# Fitting a minibinder to biotin ligase

A site that mixes hydrophobic patches, charged side chains and an exposed strand asks a binder to cover nonpolar surface without leaving polar groups cut off from water and unpaired. That was the problem posed by biotin--[biotin carboxyl-carrier protein] ligase from Actinomycetes, the target of this 72-residue helical minibinder. All structures and all gains or losses in binding were computed, and none was checked by experiment.

Target sequence: MTAATASSPGDPGPSGTSRPPLDASALERALVRPGGLWRTVEVLPEVGSTNSELLERAGAGEPAGVVLATDHQTAGRGRLDRGFATPARAALTLSVLVRPATSPARLGWLPLLMGVAAVRTLRGGPGVPAVLKWPNDVLAADSEHKLAGILSEAAFPHAQPSGGAGGAGVGVVIGIGLNVAQRRDELPVETATSLALCGAPGADRQRLAEALPEEFEALYSAWSAVGGDAAASGLAEEYRACCTTLGRRVRVHLPGGRELHGEATGVDAEGRLALRADTGEEHLLSAGDIVHLRPAGT

Starting binder: MLEDYAKLAVKSYLDNGNSYVDVRLFLDYPGIKDKDEGIELLASAVADIFDDEETKEEFKKKFKKYLKKEKK

Predicted starting complex, target first:
């Protein structure tokens, strides 16, 4: 099964189907600034999972301010990766490591913050209208098909630091897998999409890799400056404006096969979804598998 | 403080296809001196995450079963 072509693997063809690798030096020049958040920027041509890699490094004491991207994630984690391998250089796959000084109760906002960063990035560069589905999904606004998944994980130290001096407590690794160049036959489910399929076939992974951590840094710095108060930083208002879950009737899958039906009414100070159940009861959910339901007669 | 860390571990478990990676790291965190306390914290975190006390005992059993299989 040898392909006879004028181009080789990894060589961009003239047809517009090129998938160049990320340029680590350019990414570092774009992101690392004196006094900025990002200290270390790295691109791995291949890795099992960028989140897993950063979790291991953070457990061993890696300081905050890391951006780790890859051209090919071979053991990606999350629902979109079930039963399907992501093609090399088709997605933007990166993770960041931060060590917020905020109360741990505020950390629930970090995946939502990455979502807002993603929406800003997609609307700005490629011009793709995107919305958020609480808590971890970035959707194309028109189809509501999934463009990206976000995974936030605690970075527990491997060994307890002596007294916790120096503020090196539990960190957070936030990863995102954004579908950029995939064709339909490269996506795992019919409810997934890519920027190429959303009218942006020329979307540039390199430009997105440069823009997204910048947007994250802006939001994160403002949020951190007020002790992780998403309302005070404006993050909560911006999230609410981007989140298509709010104001909608939803179904939540609970453990044990039970379901909760109601209206998603807001997001609280900890990043929890406020749900008014059909029975009239109020619930605050920290995570959940949410299904958006259409209202009757609309 | 430990309650919030347990919540983070459980959120990772739930969002990551029920992976026990962060659950194990939490239970092995030196601030957890008693594995039964750690499991109680994880189960309470599930109840908090879903705002549903009925899930607590289900997940307490799950985490105890996991710990027995992975005990040192």
């Amino acid at each position: 099964m040898t392909a006879a072509t004028a181009s080789s693997p990894g060589d961009p063809g003239p047809s517009g189907t090129s998938r160049p690798p990320l340029d680590a030096s350019a990414l570092e020049r774009a992101l690392v600034r004196p006094g900025g958040l990002w200290r270390t920027v790295e691109v791995l041509p291949e890795v099992g999972s960028t989140n897993s890699e950063l979790l291991e490094r953070a457990g061993a004491g890696e300081p905050a301010g890391v951006v780790l991207a890859t051209d090919h994630q071979t053991a990606g984690r999350g629902r979109l990766d079930r039963g399907f391998a992501t093609p090399a250089r088709a997605a933007l796959t990166l993770s960041v490591l931060v060590r917020p000084a905020t109360s741990p109760a505020r950390l629930g906002w970090l995946p939502l913050l990455m979502g807002v960063a993603a929406v800003r990035t997609l609307r700005g560069g490629p011009g793709v209208p995107a919305v958020l589905k609480w808590p971890n999904d970035v959707l194309a606004a028109d189809s509501e098909h999934k463009l990206a998944g976000i995974l936030s994980e605690a970075a527990f130290p491997h060994a307890q630091p002596s007294g916790g001096a120096g503020g090196a407590g539990v960190g957070v690794v936030i990863g995102i897998g954004l579908n950029v160049a995939q064709r339909r036959d490269e996506l795992p489910v019919e409810t997934a999409t890519s920027l190429a399929l959303c009218g942006a076939p020329g979307a540039d992974r390199q430009r997105l890799a440069e823009a997204l951590p910048e947007e994250f840094e802006a939001l994160y710095s403002a949020w951190s400056a007020v002790g992780g108060d998403a309302a005070a930083s404006g993050l909560a208002e911006e999230y609410r404006a981007c989140c298509t879950t709010l104001g909608r009737r939803v179904r939540v899958h609970l453990p044990g096969g039970r379901e909760l039906h109601g209206e998603a009414t807001g997001v609280d100070a900890e990043g929890r979804l406020a749900l008014r159940a059909d029975t009239g009861e109020e619930h605050l959910l920290s995570a959940g598998d949410i299904v958006h339901l259409r209202p009757a007669g609309t | 403080m430990l309650e919030d860390y347990a919540k983070l571990a459980v959120k990772s478990y739930l969002d990551n296809g029920n992976s026990y990676v962060d659950v194990r790291l939490f239970l092995d965190y030196p601030g957890i001196k008693d594995k039964d306390e750690g499991i109680e914290l994880l189960a309470s975190a599930v109840a908090d995450i879903f705002d549903d006390e009925e899930t607590k005992e289900e997940f307490k059993k799950k985490f105890k079963k996991y710990l027995k299989k992975e005990k040192k």

In the starting model, binder helices 1 and 2 lay against the target's L151–A155 strand and the loop residue F156, with helix 1 also reaching P104 and L107. Helices 3 and 4 met a second target patch around P255, R258 and S286.

## Round 1: L25Q, D28N and E58Y

In binder helix 2, L25 rested on target F156, while D28 had no stable partner. E58, in helix 4, grazed target P255 and G256. With all three swapped, the design came out far ahead in the prediction and became the running best.

Q25 kept the F156 contact, reached target L55 and hydrogen-bonded to the backbone of target A154 and F156. N28 only brushed target H158, and Y58 made no lasting contact. Binder S12 and D22 lost hydrogen bonds, and I49 left target S286. Glutamine's amide can pair with backbone groups as leucine cannot, which plausibly explains the gain, though no swap was isolated.

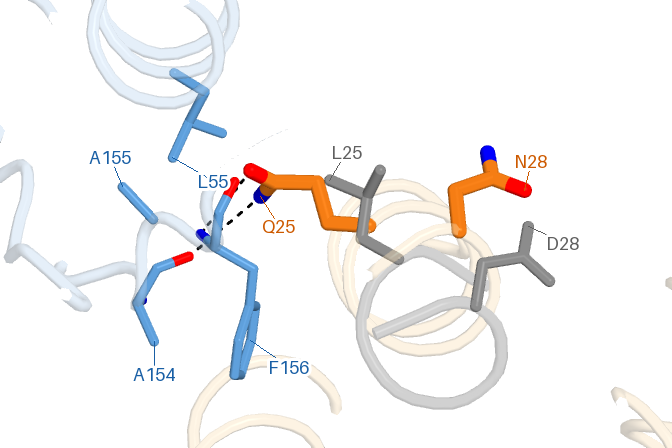
L25Q and D28N beside target L55, A154 and F156, with old side chains gray, new ones orange and target residues blue. Here and below, any dashes link polar atoms that lie close in one sampled model; the text counts only contacts that most of the models share.

## Round 2: D22S

Binder D22, in helix 2, lay against target E153, putting two negative charges close together. Serine made the design more likely to bind, by the model, and was carried forward.

S22 hydrogen-bonded to the backbone of target A154. Binder Q25 traded its bond there for one to the backbone of target L55, while binder V21 settled onto L55 and N16 onto target E153. Relief of charge repulsion and the new bonding pattern probably both helped.

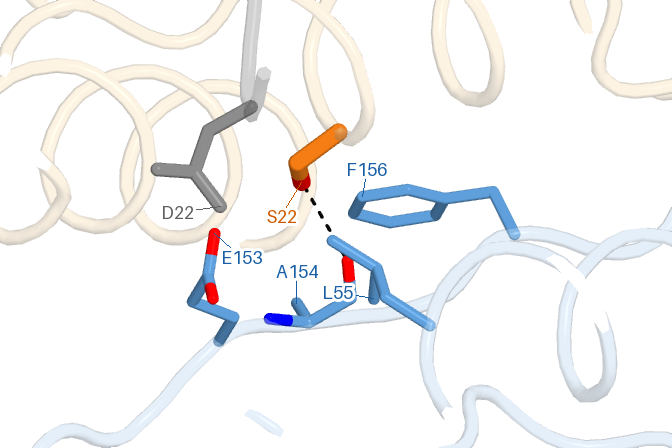
D22S near target E153 and A154.

## Round 3: A9K, V21S and Q25L

Binder A9, in helix 1, sat on target F156, and V21, in helix 2, on target L55. Binder Q25 touched target G59 and F156 and bonded to the backbone of L55 and F156. The variant fell far behind the running best in the prediction and was dropped.

K9 bonded to the backbone of target A154, but binder S12 and S22 lost their own bonds to it. S21 merely skimmed target R77, and L25 hardly reached L55. The long lysine may have displaced the serines while leucine removed another polar anchor, but the blame cannot be apportioned.

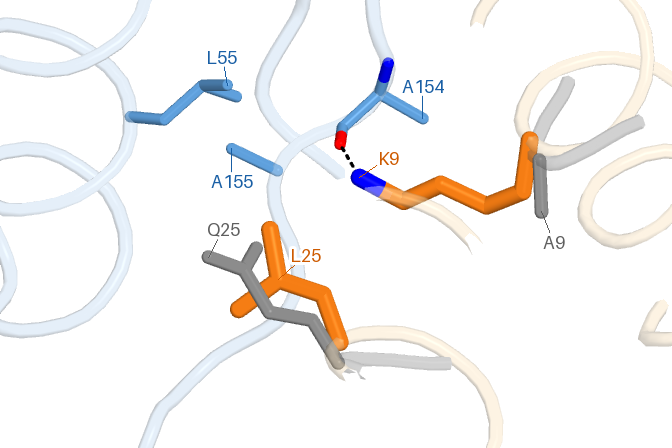
Q25L and A9K near target L55, A154 and A155, with the old binder laid onto the new pose.

## Round 4: N18F

N18, in the binder loop after helix 1, had no regular contact with the target. Phenylalanine came out about level in the prediction, and the running best kept asparagine.

F18 found no partner either, and binder N16 slipped off target L151. A hydrophobic ring apparently offered little without a surface to cover.

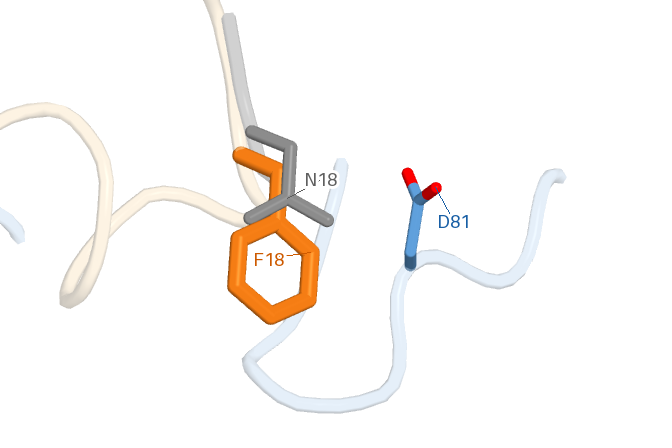
N18F with target D81.

## Round 5: Y5G

Binder Y5, in helix 1, spanned target P104, F156 and V170. By the model, the glycine variant was less likely to bind, so tyrosine stayed.

G5 scarcely met F156, and binder N16 and N28 lost contact with target L151 and H158, respectively. Removing the ring probably uncovered a nonpolar patch, and glycine may also have loosened the helix.

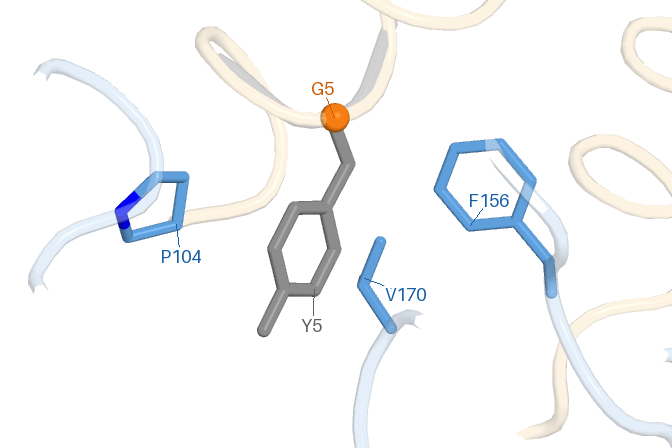
Y5G among target P104, F156 and V170.

## Round 6: L8A

One turn along helix 1, binder L8 leaned on target L107. Trimming it to alanine left the prediction essentially unchanged, and the swap was not kept.

A8 made only glancing contact with target A154 and F156. The leucine's bulk thus seemed to matter less than the neighboring tyrosine's.

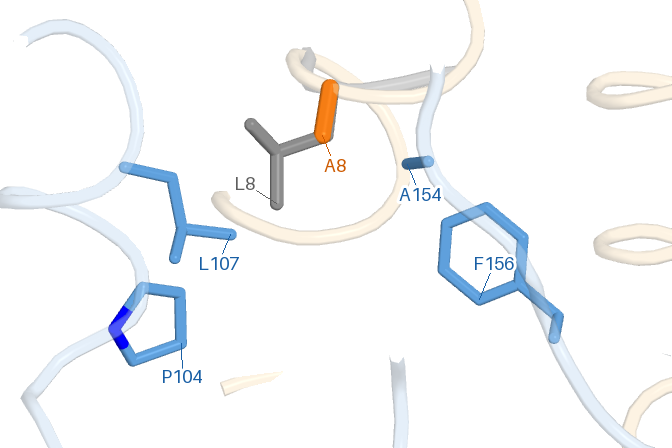
L8A near target L107, A154 and F156.

## Round 7: N16S

Binder N16, late in helix 1, touched target R77, L151 and E153 and hydrogen-bonded to E153. The serine variant came out ahead in the prediction and took over as the running best.

S16 still lay against L151 and E153, but without the hydrogen bond or the R77 contact. The contacts do not explain the gain; perhaps a smaller polar side chain fitted with less strain.

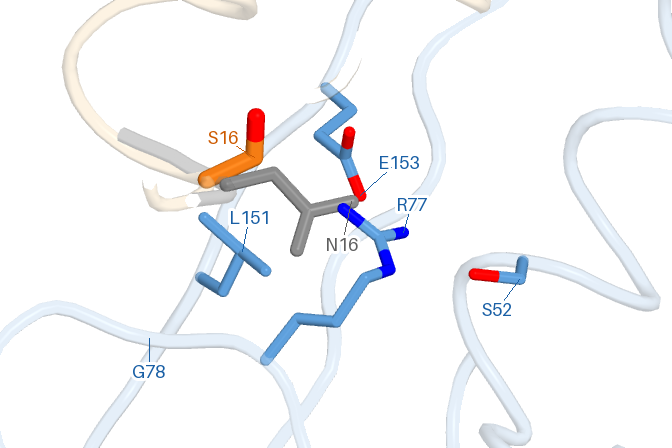
N16S beside target R77, L151 and E153.

## Round 8: F63L

F63, in binder helix 4, made no sustained contact with the target. Leucine put the design behind in the prediction and was discarded.

L63 did not engage the target either, but binder F59 lost its hold on target P255. The larger ring may have supported F59 from within the binder, shaping the interface indirectly.

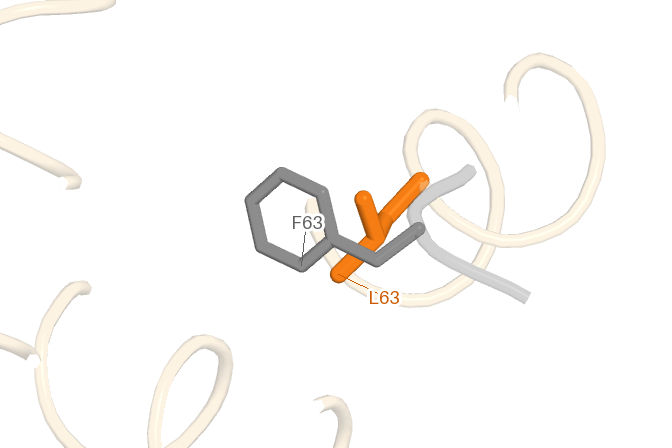
F63L, with no target residue close enough to be drawn.

## Round 9: D4E, L8F and Q25L

In binder helix 1, D4 touched target P104, and L8 touched target L107 and V170. Binder Q25 lay on target F156 and bonded to the backbone of L55 and F156. Together the swaps made binding far less likely, by the model, and none was kept.

E4 stayed on P104, F8 met target L107, A154 and V172, and L25 met target G59, A155 and F156. Nonpolar contact was ample, but the glutamine's hydrogen bonds were gone. Their loss is the likeliest cause, consistent with rounds 1 and 3, although position 25 never changed alone.

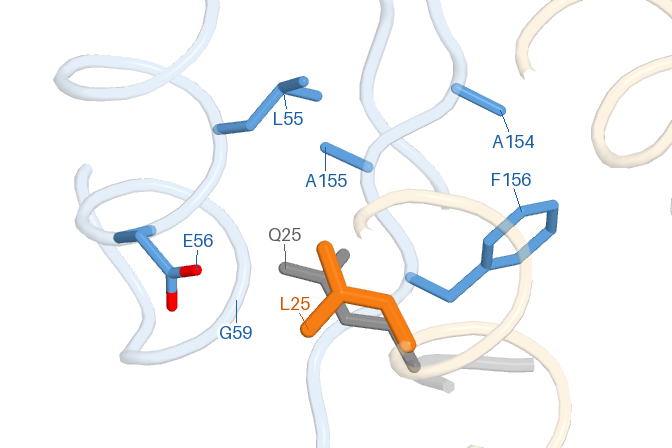
Q25L near target L55, G59, A155 and F156.

## Round 10: L14E, V21R and D52E

Binder L14, in helix 1, brushed target R79, and V21 rested on target L55. D52, in the binder loop after helix 3, formed a salt bridge with target R258. This combination came out behind in the prediction, leaving the running best in place.

E52 preserved the bridge, E14 grazed target P255, and binder F50 gained contact with target A287. R21 lay on target S52 and L55 but brought its positive charge near target R77. That repulsion is a reasonable suspect, though the other swaps may have contributed.

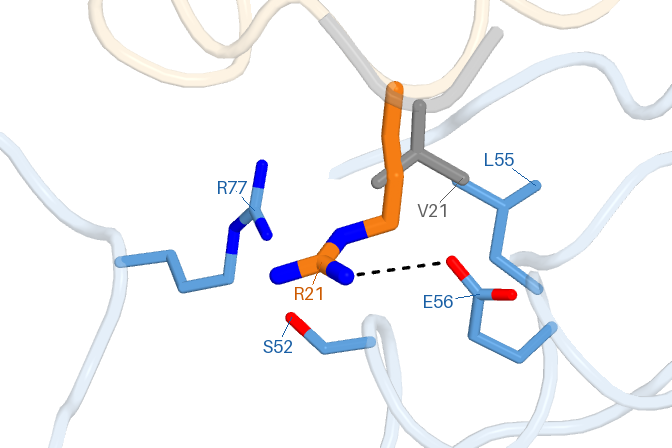
V21R beside target S52, L55 and R77.

## Round 11: D15Y, F50L and D52Y

Binder D15, in helix 1, and D52 formed salt bridges with target R79 and R258, respectively. Binder F50, in helix 3, covered target L254 and P255. The model judged the variant less likely to bind, and it was set aside.

Y15 bonded to the backbone of target S286 and touched A287, while Y52 had no settled partner. L50 retained only P255, which binder F59 no longer reached. The new contacts apparently could not repay the lost charge pairing and thinner packing.

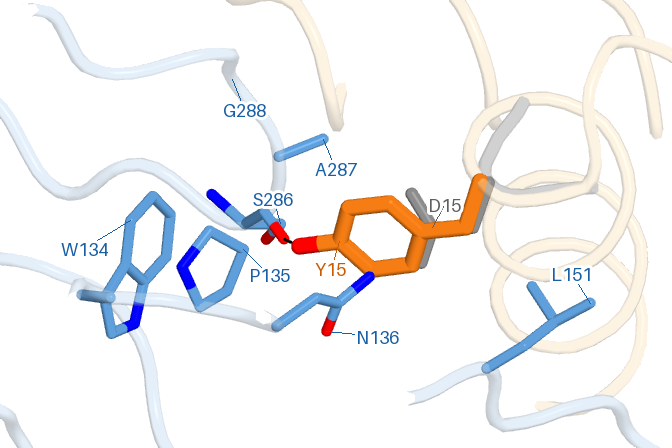
D15Y near target S286 and A287.

## Round 12: Y5K, K11Y and L14F

These swaps all lay in binder helix 1, where Y5 covered target P104, F156 and V170, K11 skimmed target S286, and L14 skimmed target R79. In the prediction the design finished behind the running best, which stood.

Y11 hydrogen-bonded to S286 and F14 reached target P255, but K5 gave up P104 and binder F59 came off P255. Losing the ring at position 5 may again have hurt, as in round 5, though the loss at F59 offers another explanation.

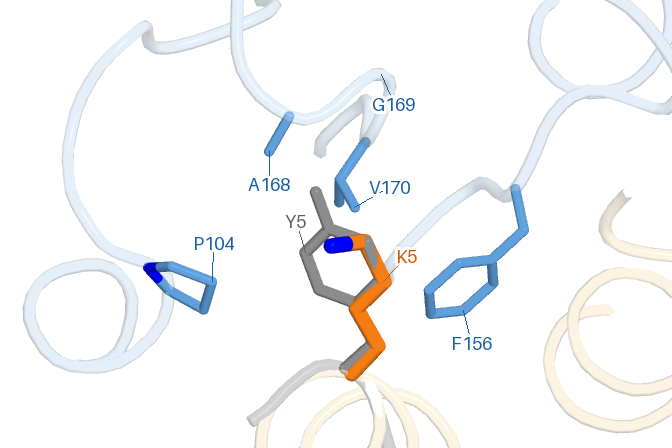
Y5K among target P104, F156 and V170.

## Round 13: K71A

Binder K71, near the end of helix 4, had no consistent target partner. With alanine, the design was about as likely to bind, by the model, and lysine was retained.

A71 was equally uninvolved, which probably explains the indifference.

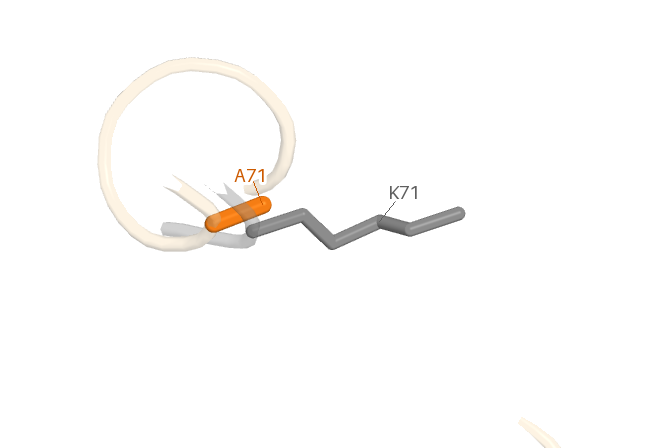
K71A, with no target residue near enough to appear.

## Round 14: V21T

Binder V21 sat against target L55. Threonine drew roughly even with the running best in the prediction and was not adopted.

T21 kept the same contact. Both side chains are branched and similar in size, suggesting that this spot tolerated a hydroxyl when shape was preserved.

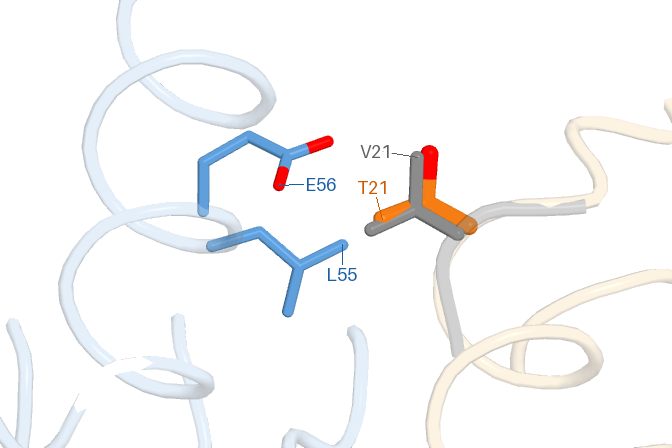
V21T beside target L55 and E56.

## Round 15: D15G, S19N and S22T

Binder D15 paired with target R79, the binder's loop residue S19 lightly touched target R77 and E153, and binder S22 bonded to the backbone of target A154. The swaps left the design behind in the prediction and were not carried forward.

G15 lost the salt bridge and only grazed target L151, while N19 lay against R77. T22 kept the backbone bond and added contact with target A154 and F156. The missing bridge, also absent in round 11, or glycine's flexibility within a helix could account for the decline, but neither was tested separately.

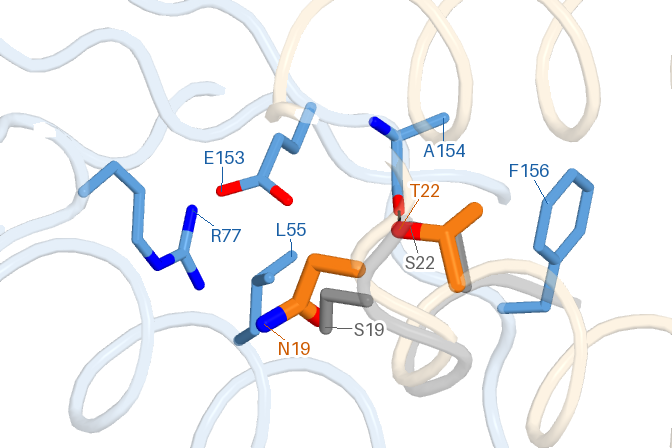
S22T and S19N near target R77, E153, A154 and F156.

## The resulting design and the target's preferences

The best design overall emerged from round 7 and carried N16S, D22S, L25Q, D28N and E58Y. It came out far ahead of the start in the prediction, with a confidently modelled interface.

Final binder: MLEDYAKLAVKSYLDSGNSYVSVRQFLNYPGIKDKDEGIELLASAVADIFDDEETKEYFKKKFKKYLKKEKK

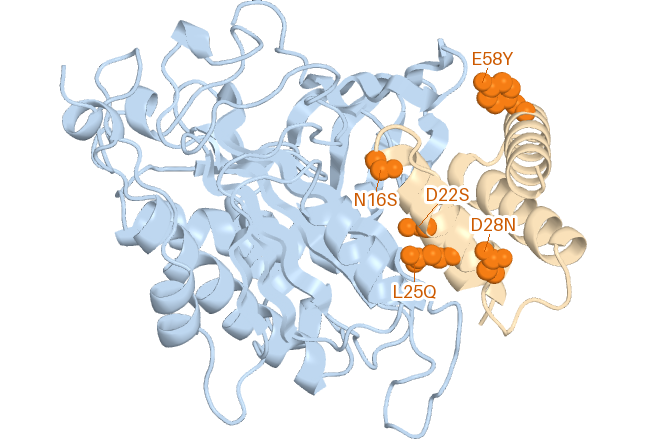
The whole final complex, with the target pale blue, the binder pale orange and side chains that differ from the start as orange spheres.

The predictions favored neutral polar side chains around the target's exposed strand. Binder Q25 paired with the backbone of target L55 and F156, S12 and S22 with that of target A154, and a small S16 fitted beside target E153. Support was direct for S16 and S22, and came only from combined swaps for Q25.

Around this polar center, the model preferred aromatic Y5 across target P104, F156 and V170, and accepted valine or threonine at binder position 21. At the second patch it appeared to favor binder F50 and F59 on target P255, with F63 retained. The salt bridges from binder D15 and D52 to target R79 and R258 looked worth keeping, though neither was isolated.

The predictions argued against an acid at binder position 22 and against stripping the ring from position 5. Less directly, they disfavored leucine at 25, lysine at 9 and arginine at 21. Added nonpolar contact did not appear to substitute for hydrogen bonds to the target's backbone.